# Side-chain replacements in a minibinder for a Megamonas L7Ae family protein

The starting design is a helical minibinder of 81 residues, set against a mostly helical face of a ribosomal L7Ae/L30e/S12e/Gadd45 family protein from Megamonas.

Target sequence: MKSRKLINILSMACRAGKILSGEFVIEKALAGRHNIKLILLAEDTAQATQAKYEKLAEKHKILLRKTPLTKEELANSIGKTDRAAAAVCDDGFGKAVLKILDN

Starting design: PGHSYDDLYDYFRNKYGMSERNARRFAAVLSGGHRQGMSADSVDLFIEVAKNYNERQQDRFYALLKEMYESGELARYFAPD

Structure prediction before any mutation:
């Protein structure tokens, strides 16, 4: 229900070119000019990886949310395999995802 | 706002101040999607996305929504539970 709608909105955001994924890609984007509005974590992200993203989000003042999606579900929503995290790089899609997660 | 064409057009054009062209476009695609089976809360979600865009971003978002509407993806992917 929440997961299905989240998967589908992330798929749309990816089709619109508004998703980054991969730890190196996200970290590199945060170090330069970026438009990342929200970082999403898979529910089964390893604790060390989660801690790293939490530190990155705090340092760069980026919102971070843990999702109910597994790494497989999160990755599949954006056409990838096995992703611990994804970054939403758009204010509109970011707010839509937050509405799904925070309600 | 209500999810008929007229309710959505009034919201986008008159309450939000969107251009007439894009107010017509979003009203058509979202009311059409709702008639095909999109849930009301999914329509509300896409209203939120559209509201956060300037006109160029709206044009691109409408193109995506139109494609998904014509393929049946809006109704299929965003149906009620």
């Amino acid at each position: 229900m929440k997961s299905r709608k989240l998967i589908n909105i992330l798929s749309m955001a990816c089709r619109a070119g508004k998703i980054l994924s991969g730890e190196f890609v996200i970290e590199k984007a945060l170090a330069g000019r970026h438009n990342i509005k929200l970082i999403l974590l898979a529910e089964d992200t390893a604790q060390a990886t989660q801690a790293k993203y939490e530190k990155l989000a705090e340092k760069h003042k980026i919102l971070l949310r843990k999702t109910p999606l597994t790494k497989e579900e999160l990755a599949n929503s954006i056409g990838k395999t096995d992703r611990a995290a994804a970054a939403v790089c758009d204010d509109g899609f970011g707010k839509a995802v937050l509405k799904i997660l925070d309600n | 706002p209500g999810h008929s064409y007229d309710d959505l057009y009034d919201y986008f054009r008159n309450k939000y101040g969107m251009s007439e062209r894009n107010a017509r476009r979003f009203a058509a695609v979202l009311s059409g999607g709702h008639r095909q089976g999109m849930s009301a809360d999914s329509v509300d979600l896409f209203i939120e996305v559209a509201k956060n865009y300037n006109e160029r971003q709206q044009d691109r978002f409408y193109a995506l929504l139109k494609e998904m509407y014509e393929s049946g993806e809006l109704a299929r992917y965003f149906a009620p539970d």

The binder's F46 on helix 3 and F61, L64, L65 and M68 on helix 4 gather around the target's M12, while binder L45 and V49 lie along the target helix that carries G92 and A96. Around this nonpolar patch, acidic binder residues pair with basic target residues: D41 with K5, E67 and E73 with R15, and D81 with R4. All structures and binding changes described here are computed predictions, not measurements.

## G to A at position 33

Q: Binder G33, in helix 2, has no lasting contact with the target. How does predicted affinity change when it becomes alanine?

A: Predicted affinity holds steady. A33 also stays clear of the target, so the added methyl group probably has little to act on. The starting design remains the running best.

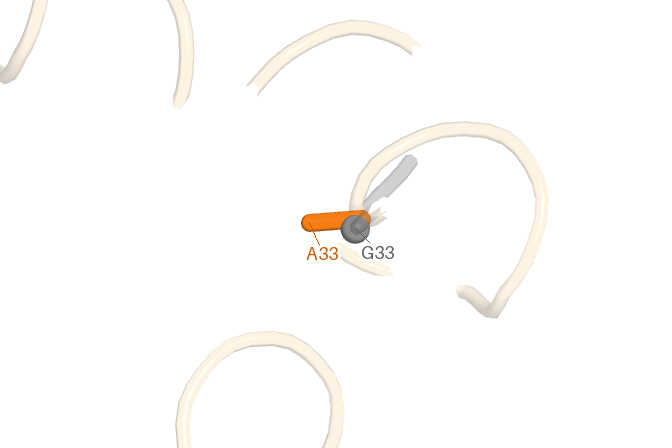
G to A at position 33, with old in gray and new in orange; target residues, blue in close-ups, are too distant to appear here. In every panel, a dashed line is a polar contact in that particular model; some don't hold up in repeat predictions, and the text doesn't count them.

## L to Q at position 64 and D to W at position 81

Q: Binder L64, in helix 4, rests against target M12 and R15. D81, at the binder's end, touches target M1 and forms a salt bridge with R4. Is predicted binding preserved, improved or reduced with glutamine at 64 and tryptophan at 81?

A: Greatly reduced. Q64 still touches target M12 and hydrogen bonds to its backbone, while W81 lies against target M1 and R4 without the salt bridge. A polar amide in the nonpolar patch could be costly, as could the lost charge pair, and this design cannot separate them. Neither replacement is kept.

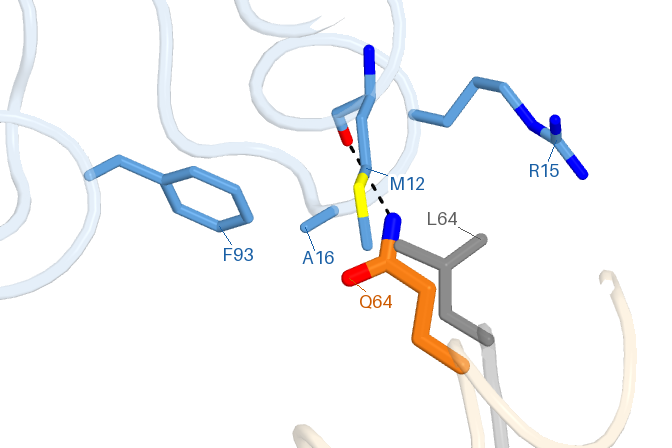
L to Q at position 64, with target M12, R15, A16 and F93.

## F to L at position 46

Q: Binder F46, in helix 3, contacts target I9 and M12. What does replacing it with leucine do to predicted binding?

A: It strengthens predicted binding. L46 touches target M12 but not I9, and binder L64 loses its contact with M12. These losses do not explain a gain, though a smaller nonpolar side chain may fit more comfortably beside the methionine. This design becomes the running best, and L46 is carried forward.

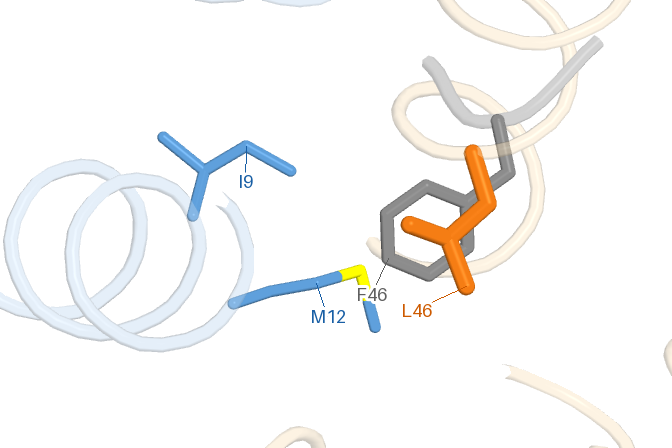
F to L at position 46, with target I9 and M12.

## D to Q at position 41

Q: Binder D41, in helix 3, forms a salt bridge with target K5. Is complex formation predicted to be favoured or disfavoured by glutamine here?

A: Neither; the prediction is about the same. Neutral Q41 only grazes target K5, which suggests that the bridge contributes little, as is common for charge pairs open to water. The running best keeps D41.

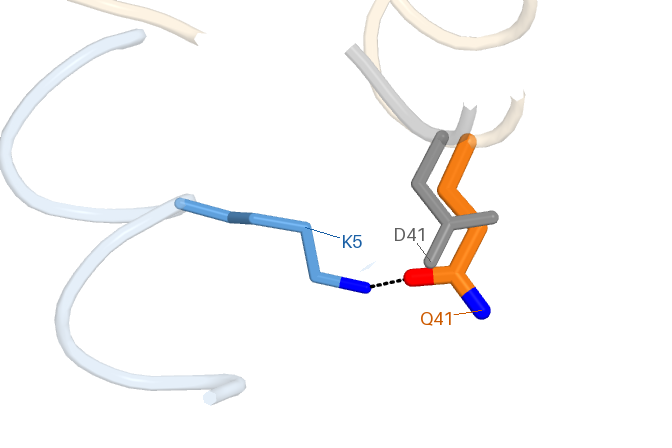
D to Q at position 41, with target K5.

## V to I at position 49 and E to I at position 73

Q: In the running best, V49 in helix 3 sits against target G92 and F93, and E73 in helix 5 pairs with target R15. How does predicted affinity change when both become isoleucine?

A: Predicted affinity falls. I49 keeps the valine's contacts and reaches target A96, while I73 hardly meets target R15. Binder Y77 gains a contact with target S11 and a hydrogen bond to R15. The lost salt bridge or crowding at position 49 may outweigh these additions. Both replacements are dropped.

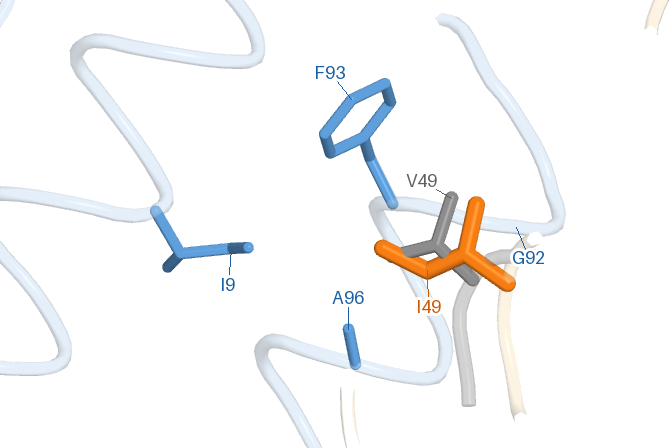
V to I at position 49, with target I9, G92, F93 and A96.

## L to Y at position 65 and D to Q at position 81

Q: Binder L65, in helix 4, touches target M12, and the terminal D81 pairs with target R4. Is predicted binding preserved, improved or reduced with tyrosine at 65 and glutamine at 81?

A: Sharply reduced. Y65 finds no stable contact, and Q81 touches target R4 without a charge pair. Binder L46 comes off target M12, D41 loses its bridge to target K5, and Y77 loses its backbone hydrogen bond with target N8. Binder L45 and L64 gain contacts with target I9 and M12 respectively, but binder K51 comes near the like charge of target K99.

Such widespread changes suggest a shifted binder, for which either replacement could be responsible. The running best is unchanged.

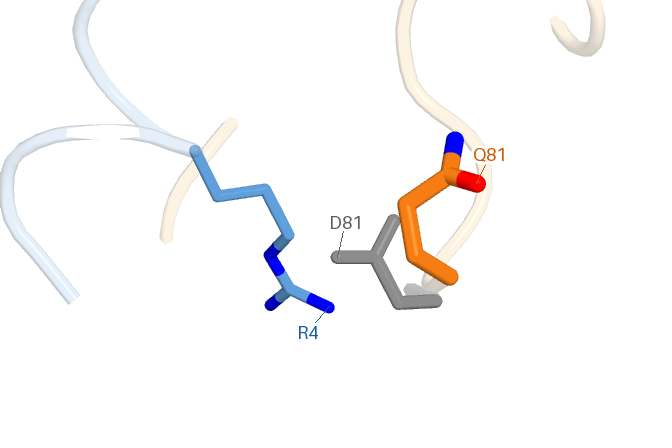
D to Q at position 81, with target R4 and the old binder laid onto the new pose.

## V to Q at position 49 and L to F at position 74

Q: Binder V49 meets target G92 and F93, while L74, in helix 5, only brushes target M12. What do glutamine at 49 and phenylalanine at 74 do to predicted binding?

A: They weaken it severely. The binder cannot be placed reliably on the target, so no new contacts can be read. A polar group at a nonpolar contact and an oversized ring in helix 5 are both possible causes. Neither is carried forward.

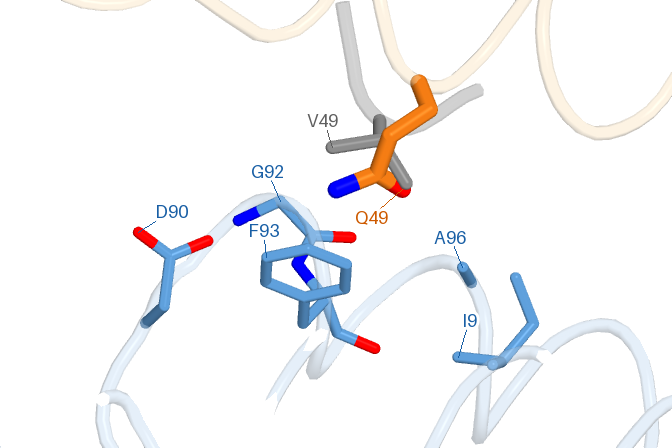
V to Q at position 49, with target I9, D90, G92, F93 and A96.

## V to F at position 49 and Y to N at position 53

Q: Binder V49 lies on target G92 and F93. Y53, in the following loop, touches target D90 and G92 and hydrogen bonds to D90. Is complex formation predicted to be favoured or disfavoured by phenylalanine at 49 and asparagine at 53?

A: Strongly disfavoured. The modelled placement is too uncertain to interpret. Phenylalanine may be too bulky against the target helix, and asparagine may be too short to stand in for tyrosine, but neither is tested alone. The running best retains V49 and Y53.

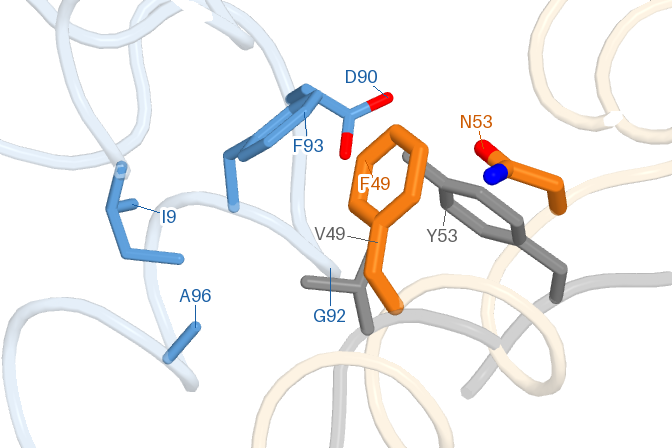
V to F at position 49 and Y to N at position 53, with target I9, D90, G92, F93 and A96.

## L to I at position 64

Q: In the running best, L64 leans on target R15. How does predicted affinity change with its isomer, isoleucine?

A: Predicted affinity falls. I64 touches target A16 instead of R15. Since size and nonpolar character are conserved, shape is the likely cause: branching closer to the backbone may draw the side chain away from the arginine. L64 stays.

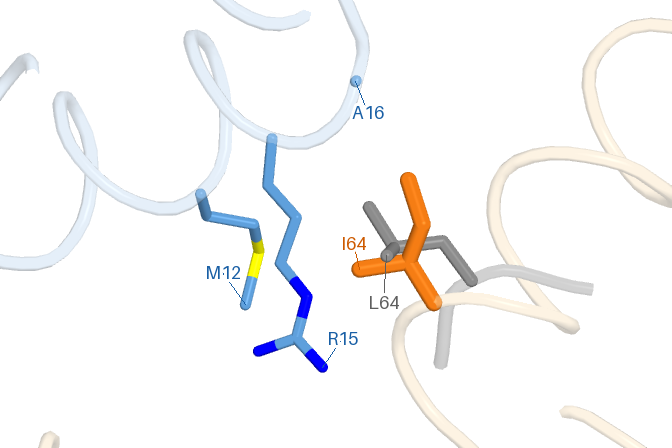
L to I at position 64, with target M12, R15 and A16.

## D to E at position 59 and L to V at position 64

Q: In binder helix 4, D59 makes no consistent target contact and L64 touches target R15. Is predicted binding preserved, improved or reduced with glutamate at 59 and valine at 64?

A: Preserved. E59 remains off the interface, and V64 touches both target R15 and A16. Valine branches as isoleucine does, so keeping the R15 contact may matter more than branching itself, although a contribution from E59 cannot be excluded. The running best stays as it is.

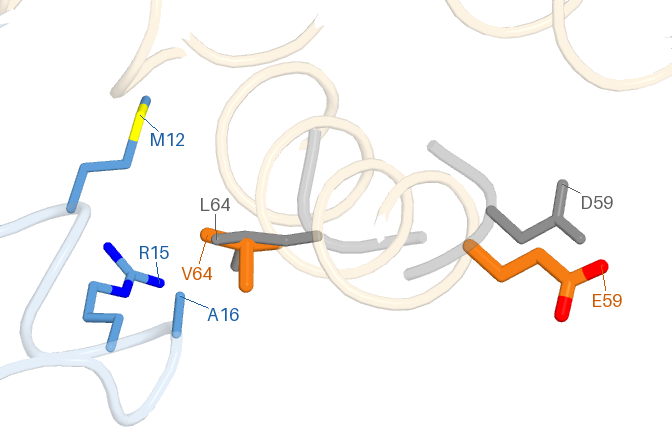
L to V at position 64 and D to E at position 59, with target M12, R15 and A16.

## L to D at position 64

Q: Binder L64 offers a nonpolar surface to the positively charged target R15. What does a negatively charged aspartate here do to predicted binding?

A: It weakens predicted binding greatly. D64 only skims target R15 and A16. Binder E73 loses its salt bridge with R15, and binder V49 and Y53 come away from target G92. A short carboxylate near a nonpolar patch probably gives up water without finding a partner, unsettling the wider interface. The replacement is discarded.

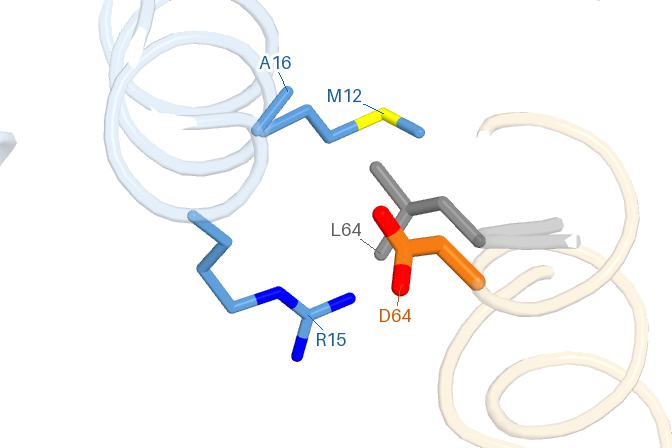
L to D at position 64, with target M12, R15 and A16.

## L to I at position 74

Q: Binder L74, in helix 5, makes only glancing contact with target M12. Is complex formation predicted to be favoured or disfavoured by isoleucine here?

A: Disfavoured. I74 has no persistent target contact. So small a contact change hardly explains the result; leucine may help position helix 5, whose other residues reach the target. The running best keeps L74.

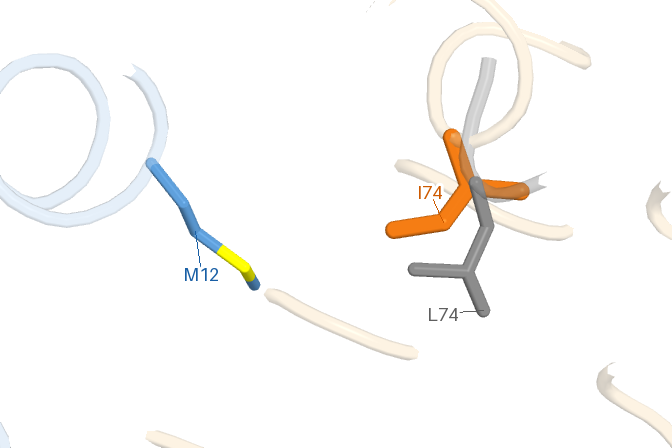
L to I at position 74, with target M12.

## D to E at position 41

Q: Binder D41 pairs with target K5. How does predicted affinity change with glutamate, which carries the same charge on a longer side chain?

A: Predicted affinity holds steady. E41 scarcely reaches target K5. As with glutamine, the bridge disappears at no evident cost, supporting the inference that it is dispensable. The replacement is not adopted.

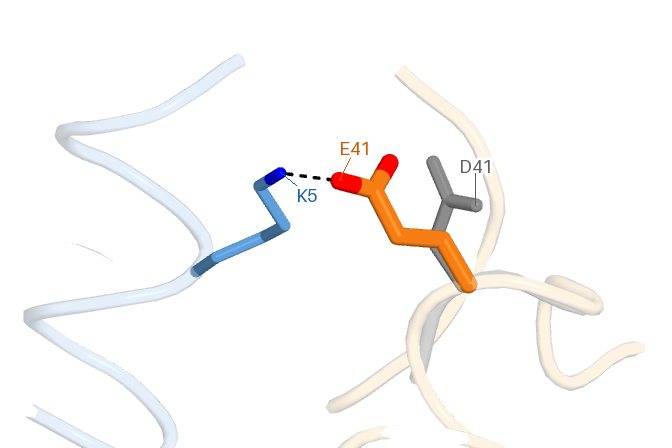
D to E at position 41, with target K5.

## E to K at position 48

Q: Binder E48, in helix 3, lies against target K95 and A96. Is predicted binding preserved, improved or reduced when it becomes lysine?

A: Reduced by a wide margin. K48 contacts target K95 and K99, putting a positive charge beside positive neighbours. Repulsion is the likely reason, even though the glutamate shows no salt bridge there. E48 stays in the running best.

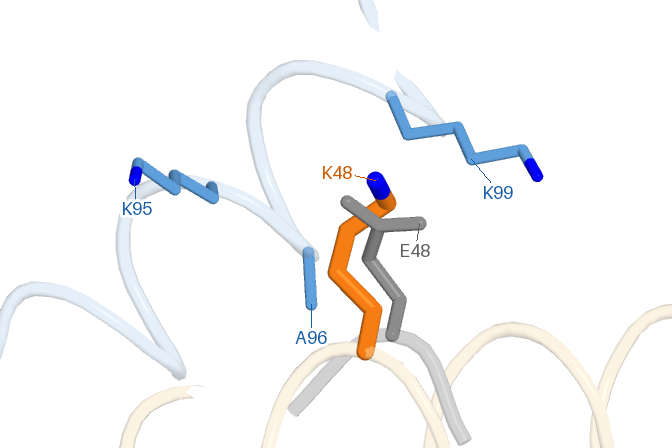
E to K at position 48, with target K95, A96 and K99.

## Y to L at position 16

Q: Binder Y16, in helix 1, has no regular contact with the target. What does replacing it with leucine do to predicted binding?

A: It strengthens predicted binding. L16 is also off the interface, so contacts do not explain the gain. An effect on the binder's own fold is possible. This design becomes the running best, carrying L16 along with L46.

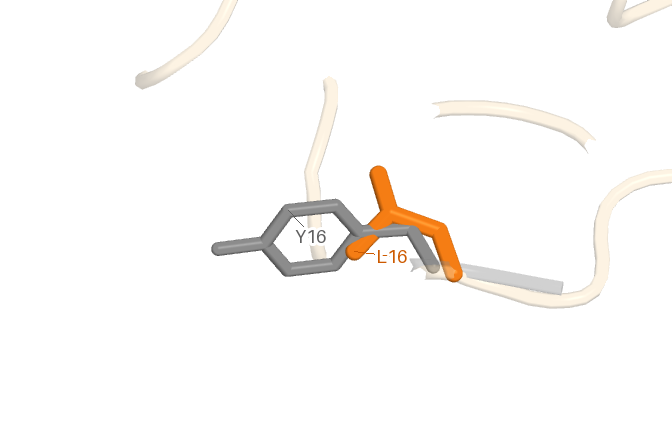
Y to L at position 16, with no target residue near enough to draw.

## G to A at position 33 and Y to N at position 77

Q: Binder G33 lies away from the target, while Y77, in helix 5, touches target N8 and makes a backbone hydrogen bond with it. Is complex formation predicted to be favoured or disfavoured by alanine at 33 and asparagine at 77?

A: Favoured. A33 stays off the target, N77 keeps both interactions with target N8, and binder E67 loses its salt bridge with target R15. These contacts do not account for the gain. The earlier neutral result for A33 points toward N77, but it comes from a different background, so the credit is uncertain. Both replacements join the running best.

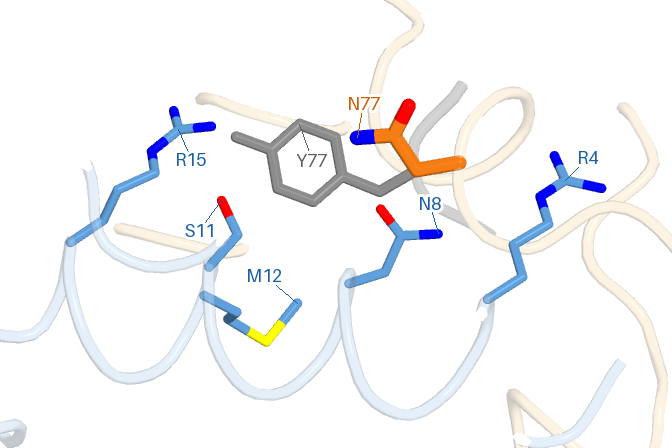
Y to N at position 77, with target R4, N8, S11, M12 and R15.

## The best design and what the target wants

The best design overall combines Y to L at position 16, G to A at position 33, F to L at position 46 and Y to N at position 77. Its predicted binding is far better than the starting design's, and its interface is modelled with confidence.

Final design: PGHSYDDLYDYFRNKLGMSERNARRFAAVLSGAHRQGMSADSVDLLIEVAKNYNERQQDRFYALLKEMYESGELARNFAPD

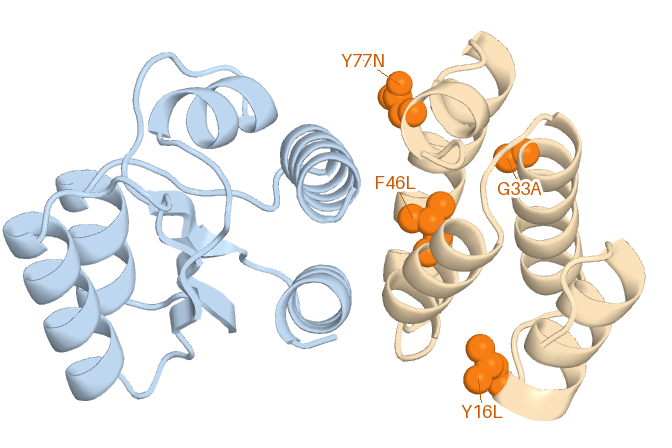
The whole final complex, with the target pale blue, the binder pale orange and side chains that differ from the start as orange spheres.

The predictions favour a nonpolar cradle for target M12, built from binder L46, F61, L64, L65, M68 and F78. Leucine does better than phenylalanine at 46, and better than isoleucine at 64 and nearby 74. Position 64 appears to need a nonpolar side chain that stays against target R15. Along the target's other helix, binder L45 and V49 supply aliphatic contacts, and Y53 hydrogen bonds to target D90 in the adjoining loop. Every design with a larger residue at 49 fares worse, though each carries a second replacement.

Around this core, the predictions favour keeping acidic residues opposite the target's basic ones: E48 near K95 and, on less direct evidence, E73 at R15 and D81 at R4. Binder position 41 tolerates aspartate, glutamate or glutamine, and position 77 holds its backbone hydrogen bond with target N8 without an aromatic ring. Away from the interface, leucine is preferred to tyrosine at 16. The clearest things to avoid, by these predictions, are a positive charge at binder position 48 and a short, charged side chain at 64.